# Designing an antibody against an XRE family transcriptional regulator

Our target is an XRE family transcriptional regulator from the Terrabacteria group.

Target sequence: MAGKPQAEKAVERFPELGCFAVAVRRIVYEKGMTLDNAIKKSGISKSAWFAGMAGSGGKPSRLPSLASFFAIADGLGITPEELIAAMRKEAEVREKSNGERAENDE

Starting antibody Fv, with each chain numbered sequentially: VH: QVQLVQSGAEVKKPGASVKVSCKASGYFFLVSTLHWVRQAPGQGLEWMGRIRPSKGDTKYAPRLQDRVTMTRDTSTSTVYMELSSLRSEDTAVYYCARDNGFTGGFAYWGQGTTVTVSS VL: DVVMTQSPLSLPVTLGQPASISCKSSQSLLDKKGKNYLNWFQQRPGQSPRRLIYEGSKRSSGVPDRFSGSGSGTDFTLKISRVEAEDVGVYYCMQRLGATNTFGQGTRLEIK

Predicted starting complex, target first:
């Protein structure tokens, strides 16, 4: 088995990349969209949409292609810049809780 | 390429203060915590504290908290560690290190800054 | 504060032989999701520390597979399956539970 997945290496450098899935779902929720409608508007397949969001529950994370990133932003009705800002906001929230045991307990 | 570039070596007298800088590049400064770790000659690593750049909040090791101050300048992507009331036992190499919260942290370290406290 | 205790403090090893370093914490480093807040570092002479292992057992990018981490909770082990000359240095464990961090005392590995 090779080392850790390519997505995990990228998230080590750019932790906001690890916040892509949560940022997308928050935008869908806040805009009152359904996920199916966002995917339809994006013009990419359901499998392409979810390919960039895999990795919760112990599975290796994947990152979207640049083309998929642009399409997903369009499906969400936002600019790519706004999607990046949303990801950075989620990363800042996660950083605020970094290393605190009480926040990691269930 | 992530880089943490620290300021140059310092020679100080007992009772003085020293301020060491750590300039970050190659990532978005606000989303990762920066830590300071020191190492006296021939000794182990000692964690000194950390600063979260987005809010500027700090946490210090209890042994040092009355003498250490950490700050940041978001416009230059730089953190600072200032240690006051220097003693000879503060002679050490001072490192900054990055912690992103996703992958265990401390994967990236500065080159170290030698601080020598002598009369 | 969480106290981290390493043993041995000095570890002479013959080239090509295995090496094993123990690290014990005064508190459990395991969260309810099964993550251990424990890192291992290598410091070669004259260099900054290098992270080898994070979360108790995950190898950092670029770290040879002869390095492995195991253990959970309060007891952790770093193993080198076949020691090479470039492995000379000091090895540290570090806890990153909560808002503070502490290192073990270090284990000096040398070739005998």
């Amino acid at each position: 088995m090779a080392g850790k997945p390519q997505a995990e290496k990228a998230v080590e450098r750019f932790p906001e990349l690890g916040c892509f899935a949560v940022a997308v779902r928050r935008i869908v929720y806040e805009k009152g969209m359904t996920l199916d409608n966002a995917i339809k508007k994006s013009g990419i397949s359901k499998s392409a949409w979810f390919a960039g969001m895999a990795g919760s529950g112990g599975k290796p994370s994947r990152l979207p292609s640049l083309a998929s990133f642009f399409a997903i932003a369009d499906g969400l009705g936002i600019t790519p810049e706004e999607l990046i800002a949303a990801m950075r906001k989620e990363a800042e929230v996660r950083e605020k809780s970094n290393g605190e045991r009480a926040e990691n307990d269930e | 390429q992530v880089q943490l570039v620290q300021s140059g070596a310092e020679v100080k007298k007992p009772g003085a203060s020293v301020k060491v800088s750590c300039k970050a590049s190659g990532y978005f400064f606000l989303v990762s915590t920066l830590h300071w770790v020191r190492q006296a000659p021939g000794q182990g690593l000692e964690w000194m504290g950390r600063i979260r750049p987005s809010k500027g909040d700090t946490k210090y090791a209890p042994r040092l908290q009355d003498r250490v101050t950490m700050t940041r300048d978001t416009s230059t992507s730089t953190v600072y560690m200032e240690l006051s009331s220097l003693r000879s036992e503060d002679t050490a190499v001072y490192y900054c290190a990055r912690d992103n919260g996703f992958t265990g942290g401390f994967a990236y370290w500065g080159q170290g800054t030698t601080v020598t406290v002598s009369s | 504060d969480v106290v981290m205790t390493q043993s041995p403090l000095s570890l002479p090893v013959t080239l090509g032989q295995p090496a094993s370093i123990s690290c014990k914490s005064s508190q459990s480093l395991l969260d309810k999701k099964g993550k251990n807040y424990l890192n291992w570092f290598q410091q070669r002479p004259g260099q900054s520390p290098r992270r080898l292992i994070y979360e108790g057992s995950k190898r950092s990018s670029g770290v040879p597979d002869r390095f492995s981490g195991s253990g959970s909770g309060t007891d952790f082990t770093l193993k080198i399956s076949r020691v090479e000359a470039e492995d000379v240095g000091v090895y540290y464990c570090m806890q990153r539970l909560g808002a503070t961090n502490t290192f073990g005392q270090g284990t000096r590995l040398e070739i005998k």

Every structure and every gain or loss in binding here is computed, and none has been checked by experiment.

## Trial 1

We begin in CDR-H3, with heavy-chain Gly101→Asn + Phe102→Pro. The glycine's backbone hydrogen-bonds to target Arg94, while the phenylalanine nestles among target Val11, Pro15, Gly18, Cys19 and Arg94.

The variant is predicted to bind far worse than the starting design, which remains our reference. No reliable pose emerges. Proline probably cannot fill the aromatic ring's space, though either replacement could be responsible.

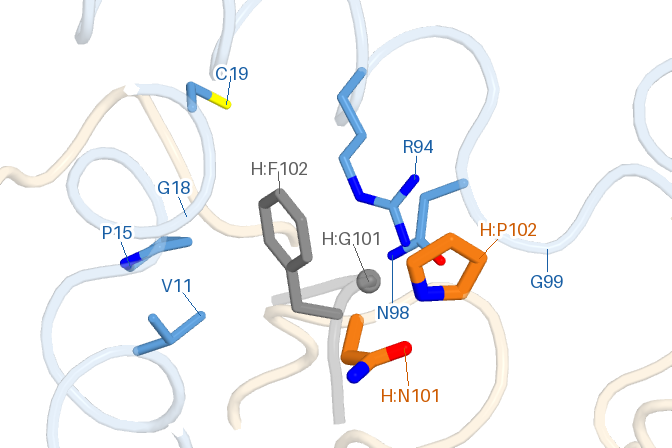
Heavy-chain Gly101→Asn + Phe102→Pro overlaid on the reference pose near target Pro15 and Arg94, with old side chains gray, new ones orange and target residues blue. Throughout, dashed lines are the polar contacts of just the one model drawn; the text counts only contacts that most of the models share.

## Trial 2

Next comes heavy-chain Leu30→Ile + Phe102→His. The CDR-H1 leucine grazes target Glu92, and the phenylalanine covers the patch around target Pro15.

Predicted binding is sharply reduced, and the antibody cannot be placed with confidence. Histidine may be too small and polar for this largely nonpolar patch.

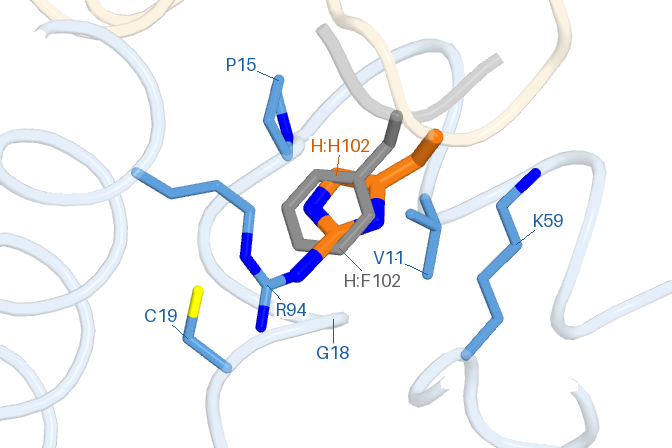
Heavy-chain Phe102→His with target Val11, Pro15 and Arg94.

## Trial 3

Now we combine heavy-chain Thr33→Glu with light-chain Arg96→Gly + Gly98→Arg. The old residues hydrogen-bond to target Glu95, Asn98 and Gly99, respectively.

This design comes out behind in the prediction. Its pose is uncertain, but a glutamate facing target Glu95 would plausibly turn hydrogen bonding into repulsion.

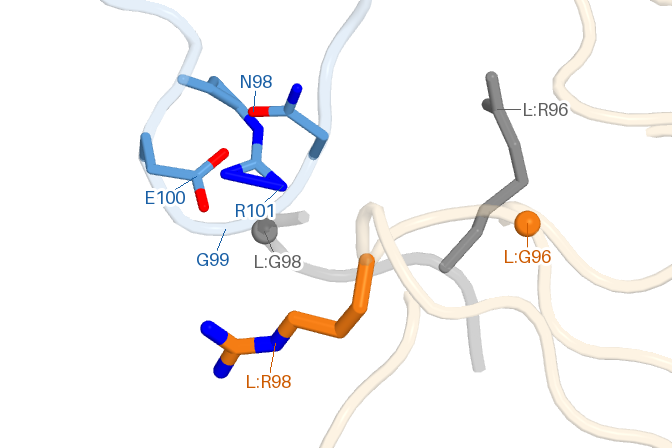
Light-chain Arg96→Gly + Gly98→Arg with target Asn98 and Gly99.

## Trial 4

Consider heavy-chain Gly26→Arg + Ala107→Phe with light-chain Leu97→Asp. The glycine's backbone bonds to target Arg13, the alanine rests on target Glu12, and the leucine lies against target Arg101.

Together they are expected to reduce affinity greatly. We get no dependable pose, so crowding by the phenylalanine is only a guess.

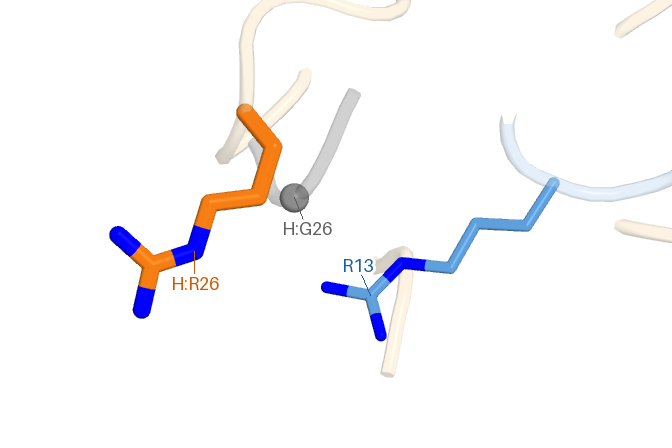
Heavy-chain Gly26→Arg overlaid on the reference pose beside target Arg13.

## Trial 5

Back in CDR-H3, we have heavy-chain Asn100→Trp + Thr103→His. The asparagine hydrogen-bonds to the backbone of target Val11 and Glu12, and the threonine also bonds to that glutamate.

The pair falls far behind in the prediction, with no clear binding mode. Bulky rings probably fit poorly where short polar groups meet the target's helix.

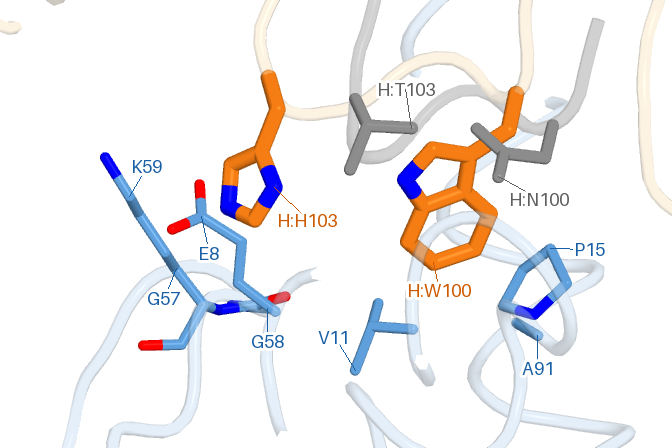
Heavy-chain Asn100→Trp + Thr103→His with target Val11, Pro15 and Lys59.

## Trial 6

What about heavy-chain Ser32→Lys + light-chain Ser61→Glu? The first serine only brushes target Pro15 and Glu95, and the second, in CDR-L2, target Lys9.

Predicted binding is much reduced, and the pose is unresolved. Although both charges look complementary to the target, there may be too little room for longer side chains.

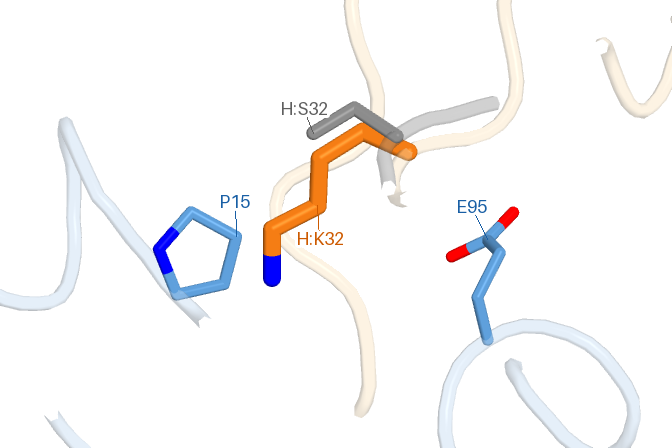
Heavy-chain Ser32→Lys overlaid on the reference pose near target Pro15 and Glu95.

## Trial 7

Here we have heavy-chain Phe28→Tyr + Val31→Thr + Phe102→Trp. In that order, the old residues lie against target Arg88, target Pro15 and Ala91, and the patch around target Pro15.

The variant is predicted to bind better and becomes the reference. The tyrosine and threonine keep those partners. The tryptophan reaches target Gly57 and Gly58 and hydrogen-bonds to the backbone of target Pro15. Its larger ring and NH donor offer a likely explanation, though its contribution is not isolated.

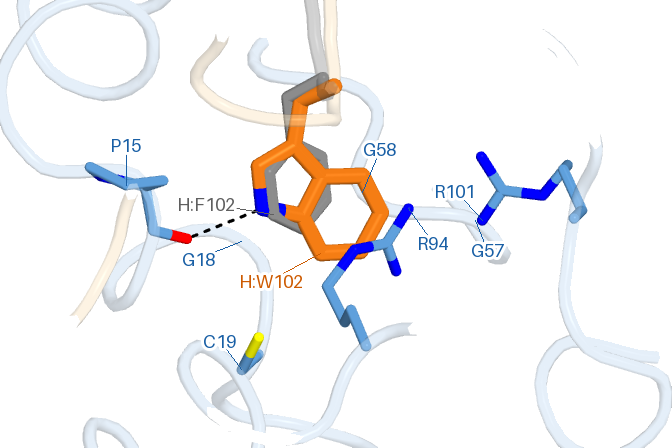
Heavy-chain Phe102→Trp with target Pro15, Gly57 and Gly58.

## Trial 8

In CDR-H1, take heavy-chain Gly26→Tyr + Leu30→Asn. The glycine bonds to target Arg13, and the leucine now rests on target Glu92.

Predicted binding is essentially unchanged, so the reference stays. The tyrosine loses the backbone bond and skims target Phe14, while the asparagine gains a hydrogen bond to target Glu92. These effects may cancel.

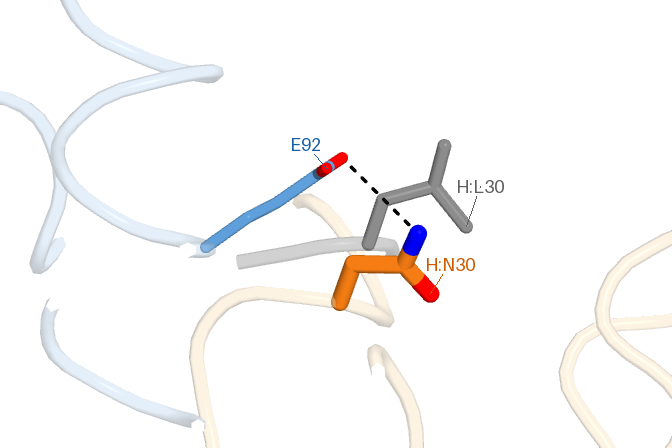
Heavy-chain Leu30→Asn beside target Glu92.

## Trial 9

Next is heavy-chain Tyr27→Glu + Gly101→Glu with light-chain Arg96→Tyr. The old tyrosine grazes target Arg13 and Phe14, the glycine bonds to target Arg94, and the arginine now lacks a steady partner.

This set is predicted to bind far worse and yields no trustworthy pose. Added negative charge may be unwelcome beside the target's glutamate-rich helices.

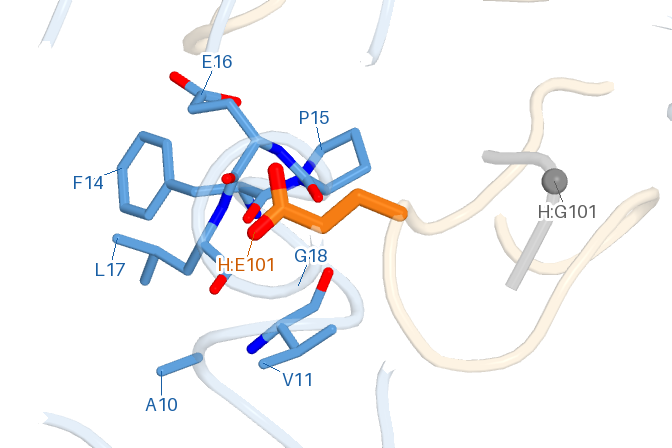
Heavy-chain Gly101→Glu overlaid on the reference pose with target Val11, Pro15 and Glu16.

## Trial 10

Now take heavy-chain Gly26→Ala + Tyr27→Trp + Arg52→Tyr. The glycine and tyrosine meet target Arg13, while the CDR-H2 arginine lightly touches target Arg94 and Glu95.

A large loss of affinity is expected. Without a credible pose, the contacts cannot tell us why.

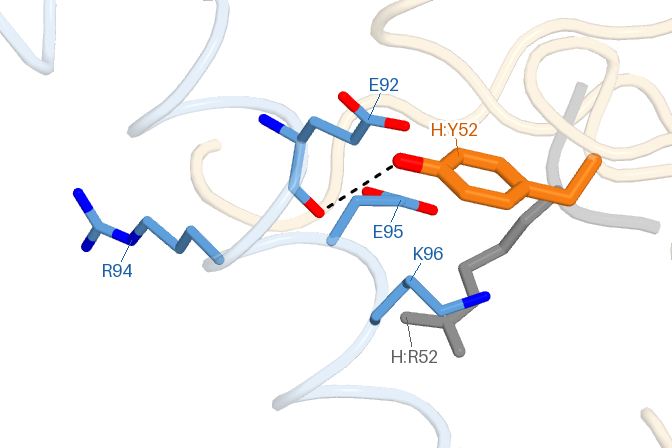
Heavy-chain Arg52→Tyr with target Arg94, Glu95 and Lys96.

## Trial 11

We turn to heavy-chain Gly101→Tyr + light-chain Asp31→Asn. The glycine offers target Arg94 its backbone bond, and the CDR-L1 aspartate has no lasting contact.

Predicted binding is improved, and both replacements enter the reference. The tyrosine lies against target Arg94 and Arg101, with a backbone bond to the latter, and the asparagine hydrogen-bonds to target Asp105. Both may help: aromatic rings pair well with arginine, and a neutral amide avoids repelling aspartate.

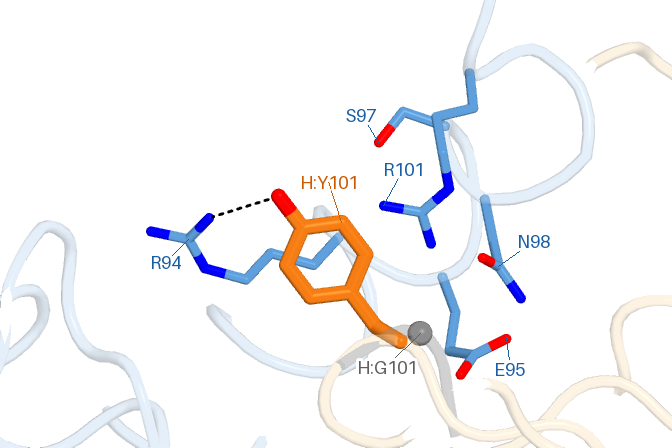
Heavy-chain Gly101→Tyr with target Arg94 and Arg101.

## Trial 12

Our next pair is heavy-chain Gly104→Arg + light-chain Gly98→Lys. The CDR-H3 glycine has no consistent contact, and the CDR-L3 glycine skims target Gly99 and Ala102.

The pair comes out ahead in the prediction and joins the reference. The arginine only grazes target Lys59, and the lysine target Ala102 and Glu103. Elsewhere, heavy-chain Ser54 and Tyr101 gain hydrogen bonds to target Glu92 and Glu95, respectively, while some other contacts disappear. The benefit may therefore be indirect.

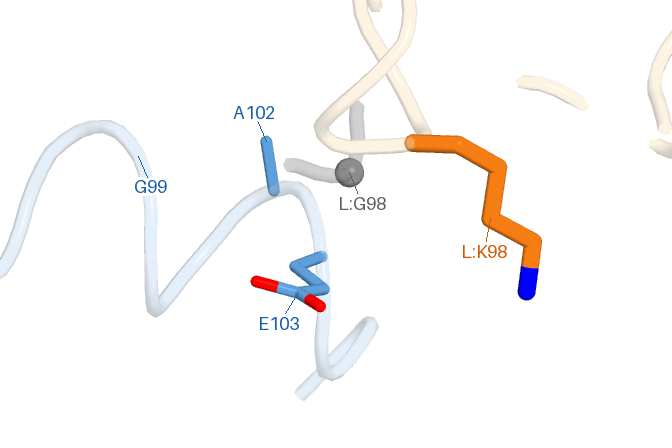
Light-chain Gly98→Lys with target Ala102 and Glu103.

## Trial 13

Consider heavy-chain Tyr28→Gln + light-chain Arg96→Phe. The tyrosine leans on target Arg88, and the arginine just reaches target Asn98.

Predicted binding drops steeply. The glutamine still meets target Arg88 and the phenylalanine brushes target Ala102, but heavy-chain Ser54 loses its hold on target Glu92. That loss, or the missing tyrosine ring, may contribute.

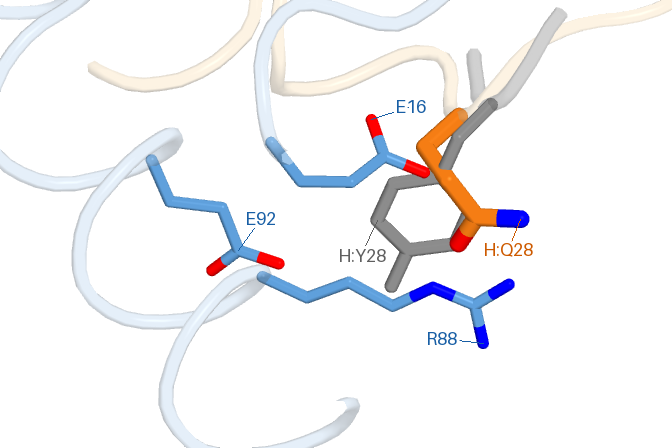
Heavy-chain Tyr28→Gln with target Glu16, Arg88 and Glu92.

## Trial 14

Now comes heavy-chain Leu30→Lys + light-chain Leu97→Phe. The first leucine rests on target Glu92, and the second hardly reaches target Ala102.

The prediction is about level, so neither is kept. The lysine contacts target Glu92 without a salt bridge, and the phenylalanine sits more fully against target Ala102. Both positions seem fairly tolerant.

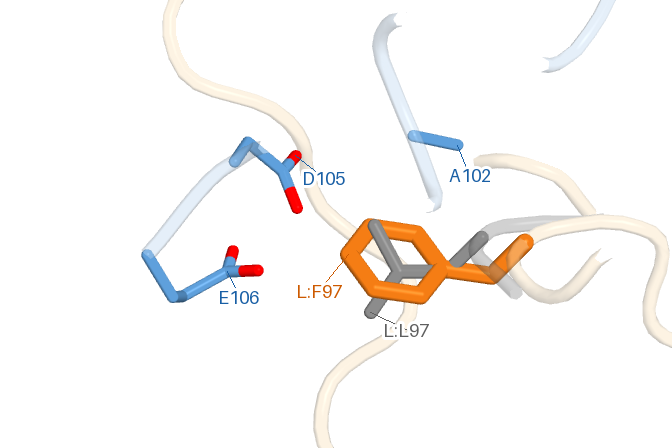
Light-chain Leu97→Phe with target Ala102, Asp105 and Glu106.

## Trial 15

What happens with heavy-chain Thr33→Lys + Arg52→Tyr? The threonine hydrogen-bonds to target Glu95 through backbone and side chain, and the arginine now bonds to the backbone of target Lys96.

The variant is predicted to bind far worse. Yet the lysine forms salt bridges with target Glu95 and Glu103, and the tyrosine bonds to the target's backbone at Glu95 and Gly99. These attractive contacts do not explain the result; perhaps they fail to repay the hydrogen bonds lost.

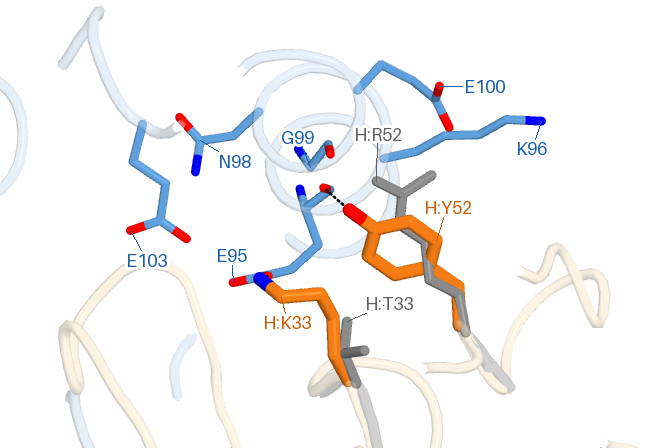
Heavy-chain Thr33→Lys + Arg52→Tyr with target Glu95, Lys96 and Glu103.

## Trial 16

We return to CDR-H1 for heavy-chain Gly26→Gln + Tyr27→Gln. Both old residues engage target Arg13, the glycine by a backbone bond and the tyrosine by packing.

These replacements are expected to reduce affinity substantially, and no convincing pose appears. Since trial 8 tolerates losing this glycine, the missing aromatic ring is the likelier cause.

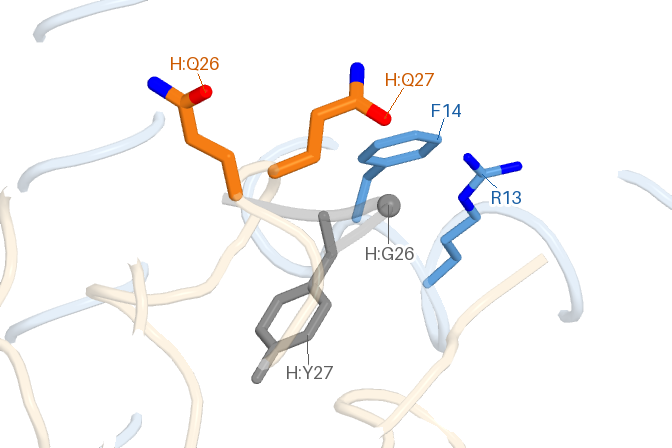
Heavy-chain Gly26→Gln + Tyr27→Gln overlaid on the reference pose near target Arg13 and Phe14.

## Trial 17

Take heavy-chain Leu30→His + Asp99→Gln + Tyr101→Glu. The leucine contacts target Glu92, and the aspartate grazes target Glu95 and Asn98. The tyrosine lies against target Arg94 and Arg101, its backbone bonding to target Glu95.

This design lands far behind in the prediction. The histidine and glutamine keep similar contacts, but the glutamate loses the tyrosine's packing and sits close to target Glu95. Repulsion is a plausible cause, consistent with trial 9.

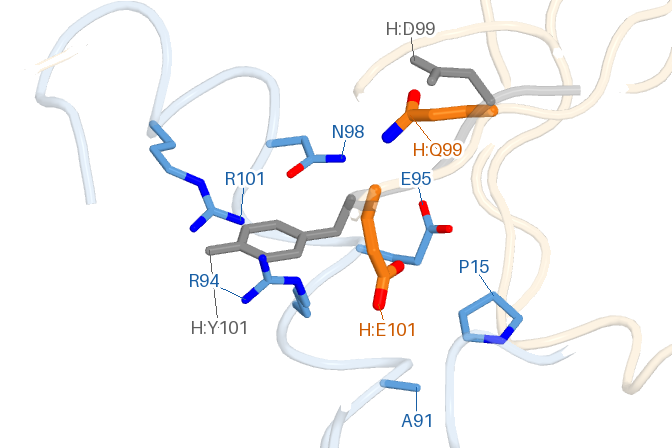
Heavy-chain Asp99→Gln + Tyr101→Glu with target Arg94, Glu95 and Asn98.

## What the predictions favor

The best design overall is the reference from trial 12. It carries heavy-chain Phe28→Tyr + Val31→Thr + Gly101→Tyr + Phe102→Trp + Gly104→Arg and light-chain Asp31→Asn + Gly98→Lys. It is predicted to bind far better than the start, with moderate confidence in its modelled interface.

Its sequence: VH: QVQLVQSGAEVKKPGASVKVSCKASGYYFLTSTLHWVRQAPGQGLEWMGRIRPSKGDTKYAPRLQDRVTMTRDTSTSTVYMELSSLRSEDTAVYYCARDNYWTRGFAYWGQGTTVTVSS VL: DVVMTQSPLSLPVTLGQPASISCKSSQSLLNKKGKNYLNWFQQRPGQSPRRLIYEGSKRSSGVPDRFSGSGSGTDFTLKISRVEAEDVGVYYCMQRLKATNTFGQGTRLEIK

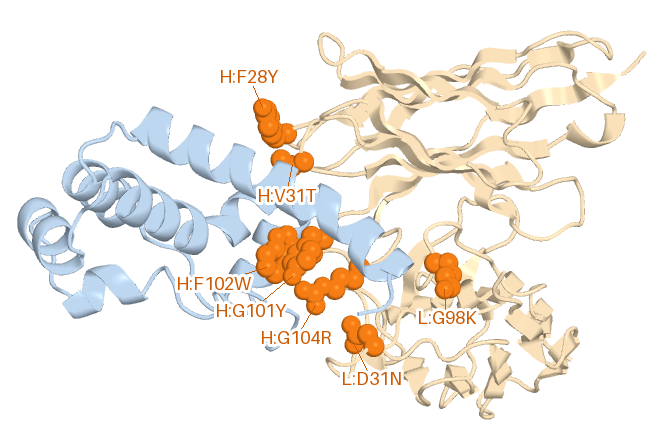
The final complex, with the target pale blue, the antibody pale orange and side chains that differ from the start as orange spheres.

So what does this target want? Our replacements all come in groups, so each preference is an inference. The predictions favor large aromatics in CDR-H3: heavy-chain Trp102 on the patch around target Pro15, and heavy-chain Tyr101 against target Arg94 and Arg101. They also favor rings at heavy-chain positions 27 and 28, facing target Arg13 and Arg88.

Short polar residues supply hydrogen bonds, with heavy-chain Thr33, Ser54 and Asn100 meeting target Glu95, Glu92 and Glu12, respectively. Heavy-chain Arg52 and Arg98 hold the target's backbone, while heavy-chain position 30 appears freer to vary.

The predictions disfavor designs with glutamate at heavy-chain position 101, proline or histidine at 102, long charged side chains at 32 or 33, or bulky rings at 100 and 103.